# An antibody Fv against a Nif11 domain protein

The binder covered a mostly helical surface of a Nif11 domain-containing protein from Prochlorothrix hollandica. An exposed tryptophan and leucine lay there among prolines and polar side chains, including aspartates.

Target sequence: MSQPLNPTVSAFSQALERSPQHLERLRSFTSPLEVVTLAQDMGFELSPGDTKDLFQQAYLQWWSRIDPQFQPLFDTLRTDPALNHRHRDCKTPADVLALAAELGYPMTLAELQTLAAVALAQPGFSCEKLWFQSLGLGTV

Starting Fv, heavy and light variable domains: VH: EVQLQQSGAELVRPGALVKLSCKASGFTSTYHLMHWVKQRPEQGLELIGWIKPRFQFTIYDPKFQDKASITADTSSNTAYLQLSSLTSEDTAVYYCARQGRGLRLYWGQGTTLTVSS VL: DIKMTQSPSSMSASLGESVTITCKASRDIKNNLSWYQQKPWKSPKTLIYYTNKLADGVPSRFSGSGSGQDYSLTISSLESDDTATYYCLQLKSNLQTFGSGTKLELK

Nothing here was made or assayed, so every structure and binding outcome is a prediction. Residues are numbered sequentially along each chain, not by an antibody scheme. Binder residues are labelled heavy or light, and unlabelled residues belong to the target. Each design was built from and compared with the template, the best design up to that point.

## The rim of the site

Design 1 combined heavy F55M, heavy R101N and light Y50F, and predicted binding was essentially unchanged. In CDR-H2, heavy M55 kept the phenylalanine's contacts with Q56 and L60 and added Y59. In CDR-H3, heavy R101 had rested on P72 and hydrogen-bonded to T76 and Y105, whereas the shorter asparagine only grazed P72 and Y105. Light F50, in CDR-L2, sat more closely against Q69. Nearby, heavy K52 gained L60 and heavy F57 lost S64. Gains and losses may have cancelled, and the starting Fv remained the template.

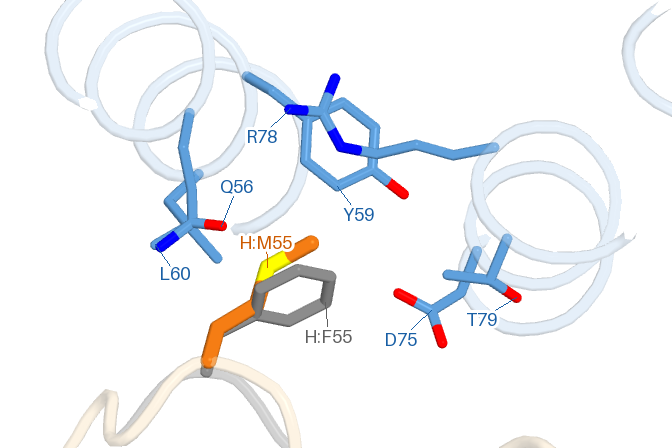
Heavy F55M near Q56, Y59 and L60, with the old side chain in gray, the new one in orange and target residues in blue. Here and below, any dashes link polar atoms that lie close in one sampled model; some don't hold up in repeat predictions, and the text doesn't count them.

Design 2 carried light K92Y in CDR-L3 and was predicted to bind better. The lysine had only brushed P68, while the tyrosine lay against D67. Although a lysine might seem the natural neighbour for an aspartate, it had formed no salt bridge, and a broad ring probably covered this loop more effectively. This design became the template.

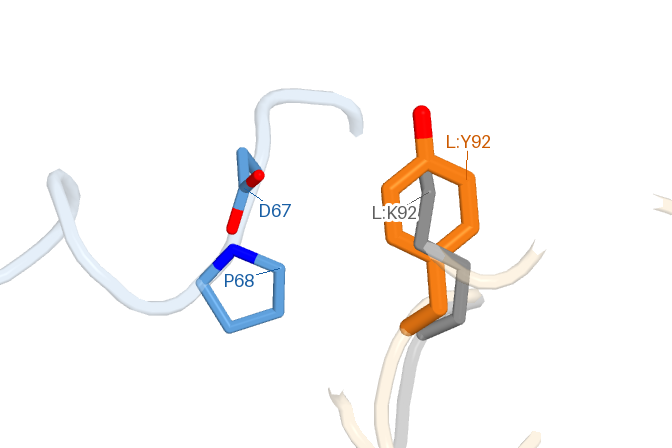
Light K92Y beside D67 and P68.

## Around W63, D75 and S64

Design 3, heavy R54H, was a much poorer predicted binder. In the template, this CDR-H2 arginine formed a salt bridge with D75 and touched T79. The mutant could not be placed reliably on the target, so its contacts were unknown. Histidine is shorter and mostly neutral, and probably supplied neither the reach nor the charge.

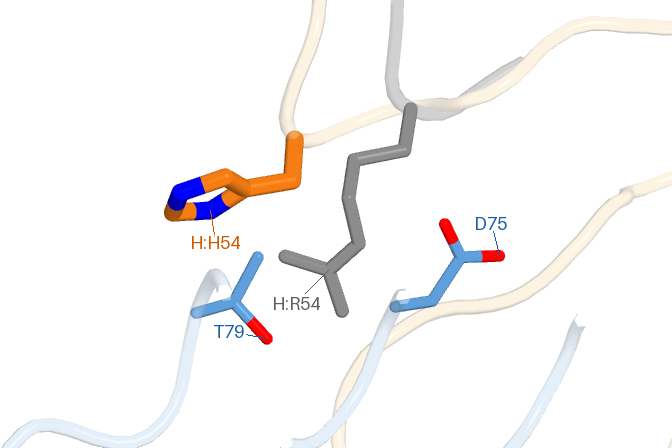
Heavy R54H with D75 and T79.

Design 4 introduced heavy L33I in CDR-H1, and predicted binding was sharply reduced. The leucine had sat against W63, and the isoleucine version gave no dependable model of the complex. The two residues are equal in size, but isoleucine branches closer to the backbone. The fit against the tryptophan therefore seemed to depend on shape as well as hydrophobicity.

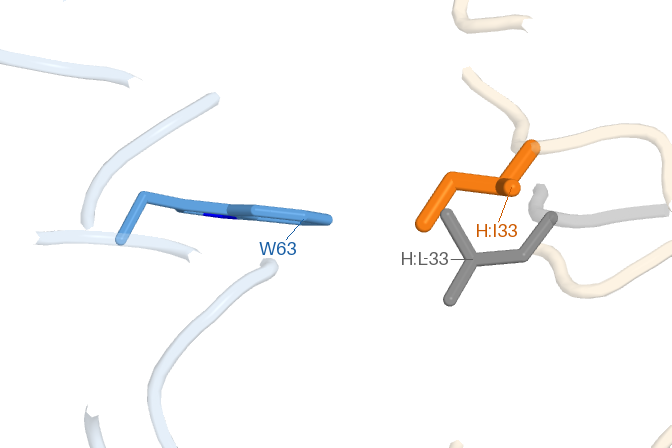
Heavy L33I next to W63.

With light N94E in CDR-L3, design 5 was predicted to bind far worse. The asparagine had contacted S64, and the glutamate left the binding mode uncertain. The neighbouring R65 might have been expected to welcome an acid, and the contacts did not explain why no benefit appeared.

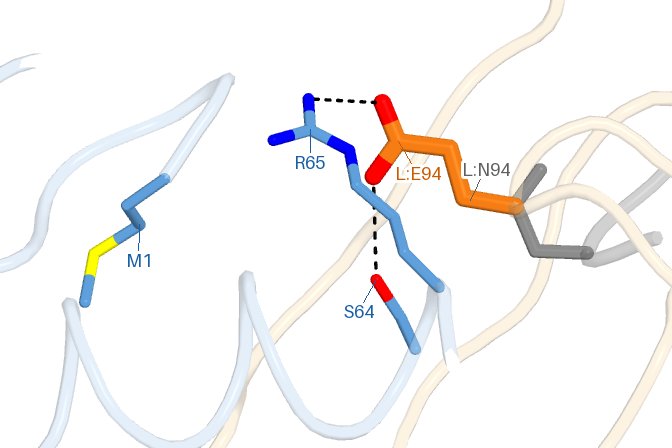
Light N94E near M1, S64 and R65.

Design 6 brought together heavy K52M, light N32L and light L91F, and its predicted binding was greatly reduced. Heavy K52, in CDR-H2, had lain against W63 and paired its charge with D75. Light N32, in CDR-L1, had hydrogen-bonded to D67 and touched P68, which light L91 in CDR-L3 only skimmed. No convincing complex emerged. Methionine and leucine could not have kept those polar bonds, though the loss could not be assigned to any one mutation.

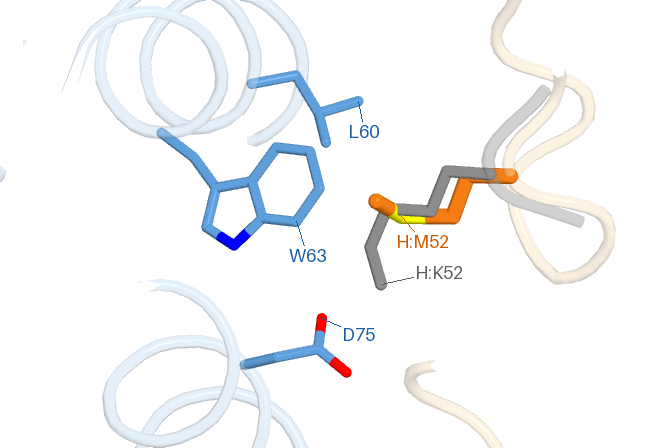
Heavy K52M, laid onto the template's pose, with L60, W63 and D75.

## The P68 to Q71 turn and the hydrophobic patch

Heavy L103W in CDR-H3 made design 7 a far poorer predicted binder. The leucine had fitted against P68 and Q69, and with tryptophan the Fv had no well-defined position on the target. The rigid indole was probably too large for that space.

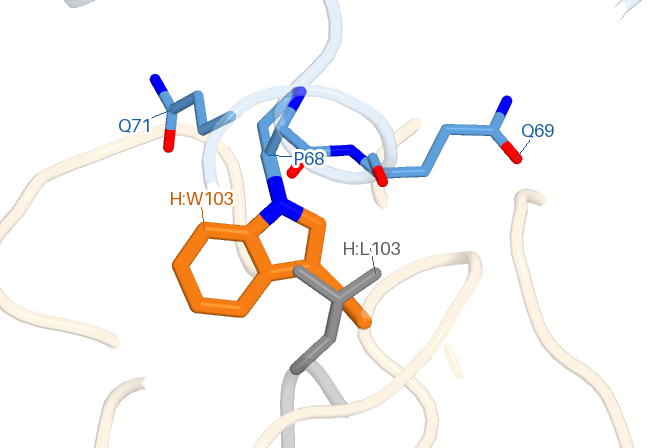
Heavy L103W beside P68, Q69 and Q71.

Design 8 combined heavy L33F, heavy F55R and heavy F57V and was predicted to bind much worse. The original residues had covered the hydrophobic patch: heavy L33 on W63, heavy F55 on Q56 and L60, and heavy F57, also in CDR-H2, on L60 and S64. The mutant's placement was unreliable. Crowding at W63, a charge beside L60 and the loss of ring surface were all plausible causes, and this design did not separate them.

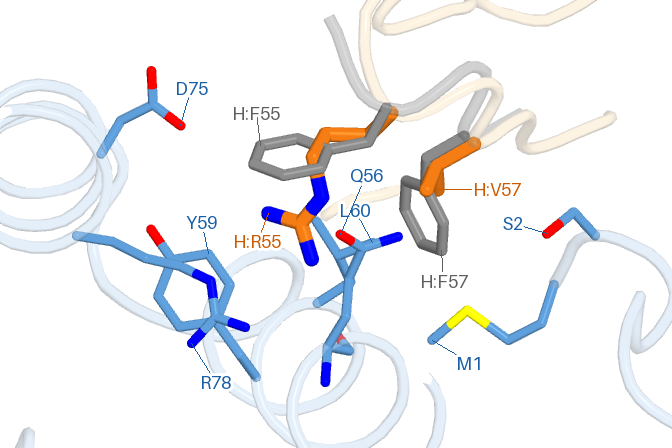
Heavy F55R and heavy F57V, laid onto the template's pose, near Q56, Y59 and L60.

In design 9, heavy Q99R in CDR-H3 improved predicted binding. The glutamine had made no consistent contact with the target, but the longer arginine hydrogen-bonded to Q71. Light N94 also gained a contact with R65. Extra reach with a donor at the tip probably suited this position, and the mutation joined light K92Y in the template.

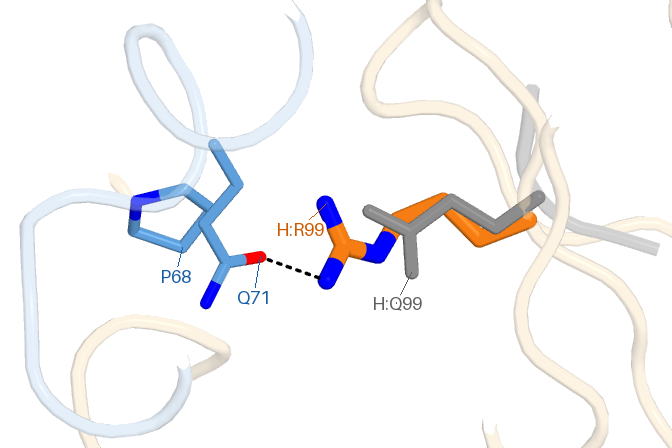
Heavy Q99R with P68 and Q71.

Design 10 changed the same position with heavy R99Y and was predicted to bind far worse. The arginine had reached Q71, whereas the tyrosine version yielded no trustworthy arrangement. Since even the glutamine had been tolerated without a contact, a missing bond seemed an incomplete explanation. A stiff ring may not have fitted where slender, flexible side chains did.

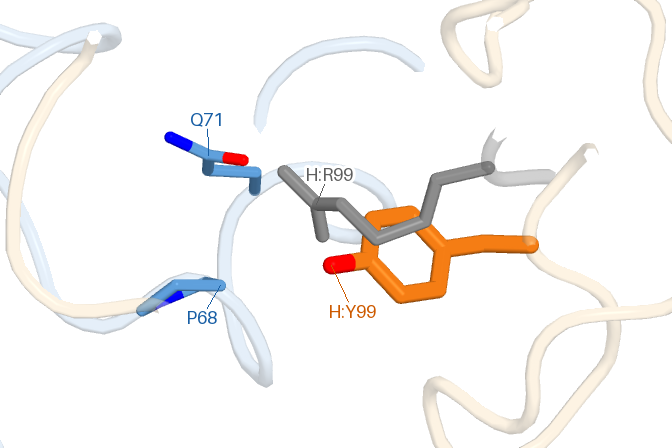
Heavy R99Y with P68 and Q71.

## The light chain edge and CDR-H2

Design 11 carried light Y50F alone, and predicted binding stayed about the same. The tyrosine hydroxyl had hydrogen-bonded to Q69 in this template, and the phenylalanine simply leaned against that residue. Light N94 lost its contact with R65. The hydrogen bond appeared to be worth little, perhaps because water could replace it, and the template kept its tyrosine.

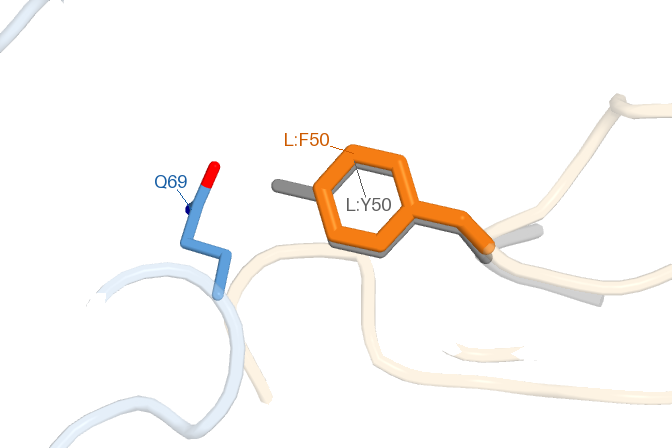
Light Y50F next to Q69.

Design 12, with heavy T58N, light Y92V and light N94S, was a much poorer predicted binder. Heavy position 58, in CDR-H2, made only glancing contact with M1, S2 and Q3 before and after. Light V92 gave up the tyrosine's contact with D67 and merely grazed I66 and P68. Light S94 still touched S64 but lost the asparagine's hydrogen bond to it and the contact with R65. The smaller CDR-L3 side chains were the likelier cause, although neither was tried alone.

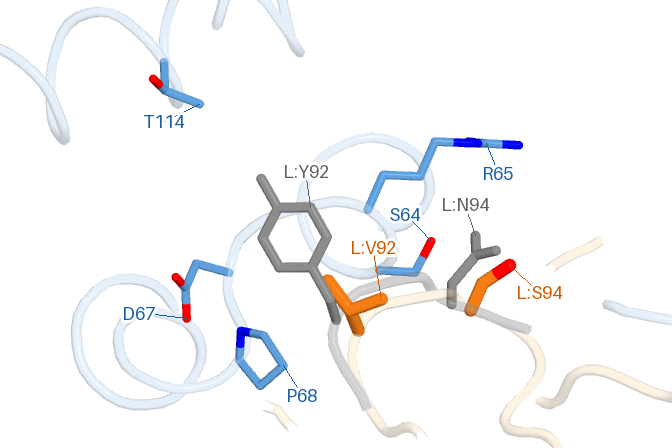
Light Y92V and light N94S near S64, R65, D67 and P68.

Design 13 introduced heavy Y31L, heavy L33G and heavy F57L, and predicted binding was severely reduced. In CDR-H1, heavy Y31 had spanned W63, Q71, P72 and D75, with heavy L33 also on W63. Heavy F57 had covered S2, L60, Q61 and S64. The mutant's contacts could not be modelled with confidence. Each mutation made a side chain smaller, so together they probably removed too much of the surface enclosing L60 and W63.

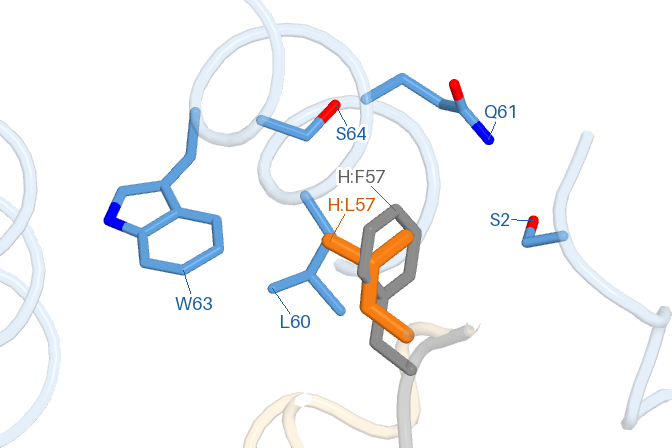
Heavy F57L, laid onto the template's pose, with S2, L60, Q61, W63 and S64.

Design 14 combined heavy F55Y, light K53R and light N94R and was predicted to bind better. Heavy Y55 kept the ring against Q56 and L60, and its hydroxyl added a hydrogen bond to D75. Light R94 retained the asparagine's interactions with S64 and R65, reached M1 and hydrogen-bonded to Q61, at the price of placing a positive charge near R65. Light position 53, in CDR-L2, had no stable target contact with either side chain.

The new polar bonds plausibly accounted for the gain, but their shares were unknown. Heavy R99 meanwhile lost its bond to Q71, so that bond was not a fixed feature of the interface. All three mutations entered the template.

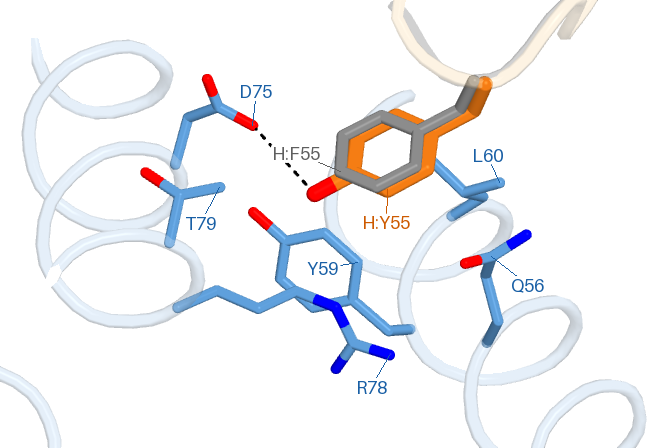
Heavy F55Y with Q56, Y59, L60 and D75.

## Polar contacts from Q61 to D75

Light R94W left design 15 predicted to bind much worse. The tryptophan still lay against S64 and R65, but the arginine's hydrogen bonds to Q61 and S64 and its contact with M1 were gone. Heavy Y55 also lost its bond to D75. Removing the like charge beside R65 did not compensate, which suggested that well-placed hydrogen bonds mattered more here than bulk.

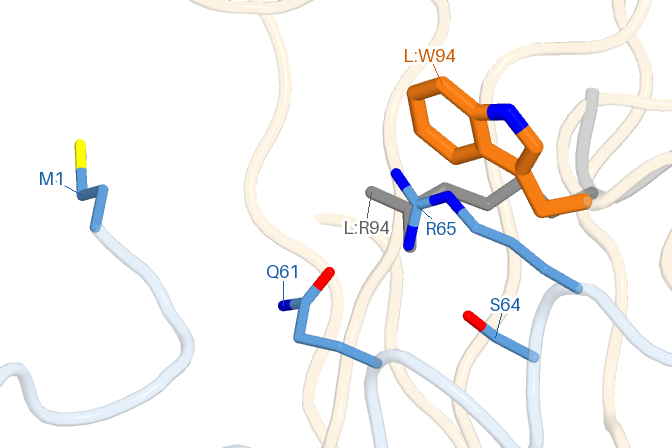
Light R94W with M1, Q61, S64 and R65.

Design 16, heavy K52P, was a far poorer predicted binder. The lysine had provided both a hydrocarbon stem against W63 and a salt bridge to D75, and no credible complex was obtained with proline. Proline lacks that length and charge and may also have distorted CDR-H2. The result agreed with design 6, which had replaced the same lysine among other changes.

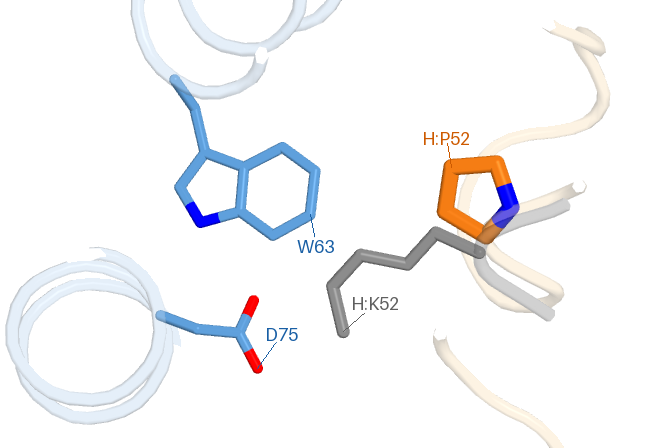
Heavy K52P, laid onto the template's pose, with W63 and D75.

Design 17 applied light Y50F to the current template, and predicted binding was effectively unchanged. Once more, a hydrogen bond to Q69 gave way to a simple ring contact, and this time heavy Y31 lost touch with Q71. The hydroxyl again looked dispensable, and the template was left as it stood.

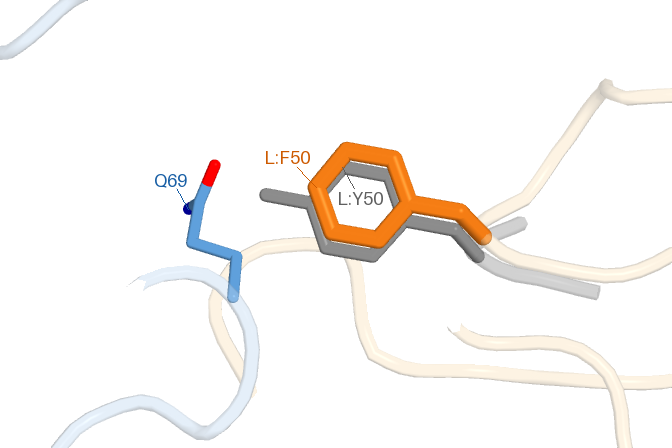
Light Y50F beside Q69.

## The whole interface

Design 14 was the best overall. It carried heavy F55Y and Q99R together with light K92Y, K53R and N94R. It was predicted to bind far better than the starting Fv, and its interface was modelled with confidence.

Final sequence: VH: EVQLQQSGAELVRPGALVKLSCKASGFTSTYHLMHWVKQRPEQGLELIGWIKPRYQFTIYDPKFQDKASITADTSSNTAYLQLSSLTSEDTAVYYCARRGRGLRLYWGQGTTLTVSS VL: DIKMTQSPSSMSASLGESVTITCKASRDIKNNLSWYQQKPWKSPKTLIYYTNRLADGVPSRFSGSGSGQDYSLTISSLESDDTATYYCLQLYSRLQTFGSGTKLELK

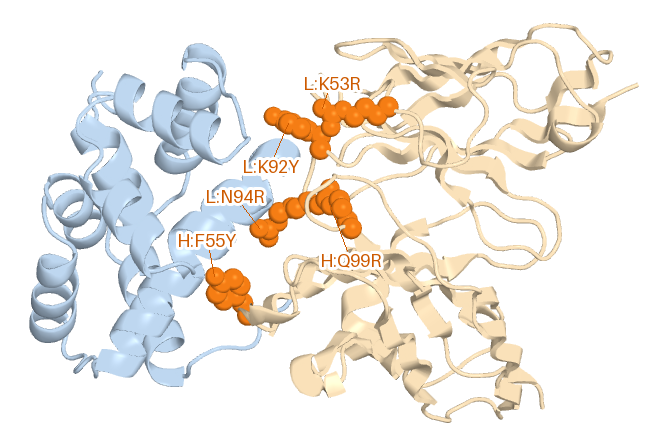
The final complex, with the target in pale blue, the binder in pale orange and side chains that differ from the start as orange spheres.

The predictions favored a close-fitting hydrophobic core around W63 and L60, built from heavy Y31, L33, W50 and F57, with leucine preferred to isoleucine at heavy 33. Beside it, they favored long basic residues at heavy 52 and 54, the lysine pairing with D75 and the arginine ending up against T79. Tyrosine at heavy 55 could cover L60 while also bonding to D75.

Along the stretch from Q61 to Q71, the preferred residues were a leucine at heavy 103, a flexible arginine at heavy 99, a tyrosine at light 92 against D67, and an arginine at light 94 donating hydrogen bonds to Q61 and S64. Light N32 supplied a hydrogen bond to D67 but was never changed alone. Light 50 accepted either tyrosine or phenylalanine, and heavy R101 was replaced without net cost in one combined design.

The predictions argued against shrinking the core side chains together, removing the positive charges near D75, placing large rings at heavy 99 or 103, and putting glutamate or tryptophan at light 94.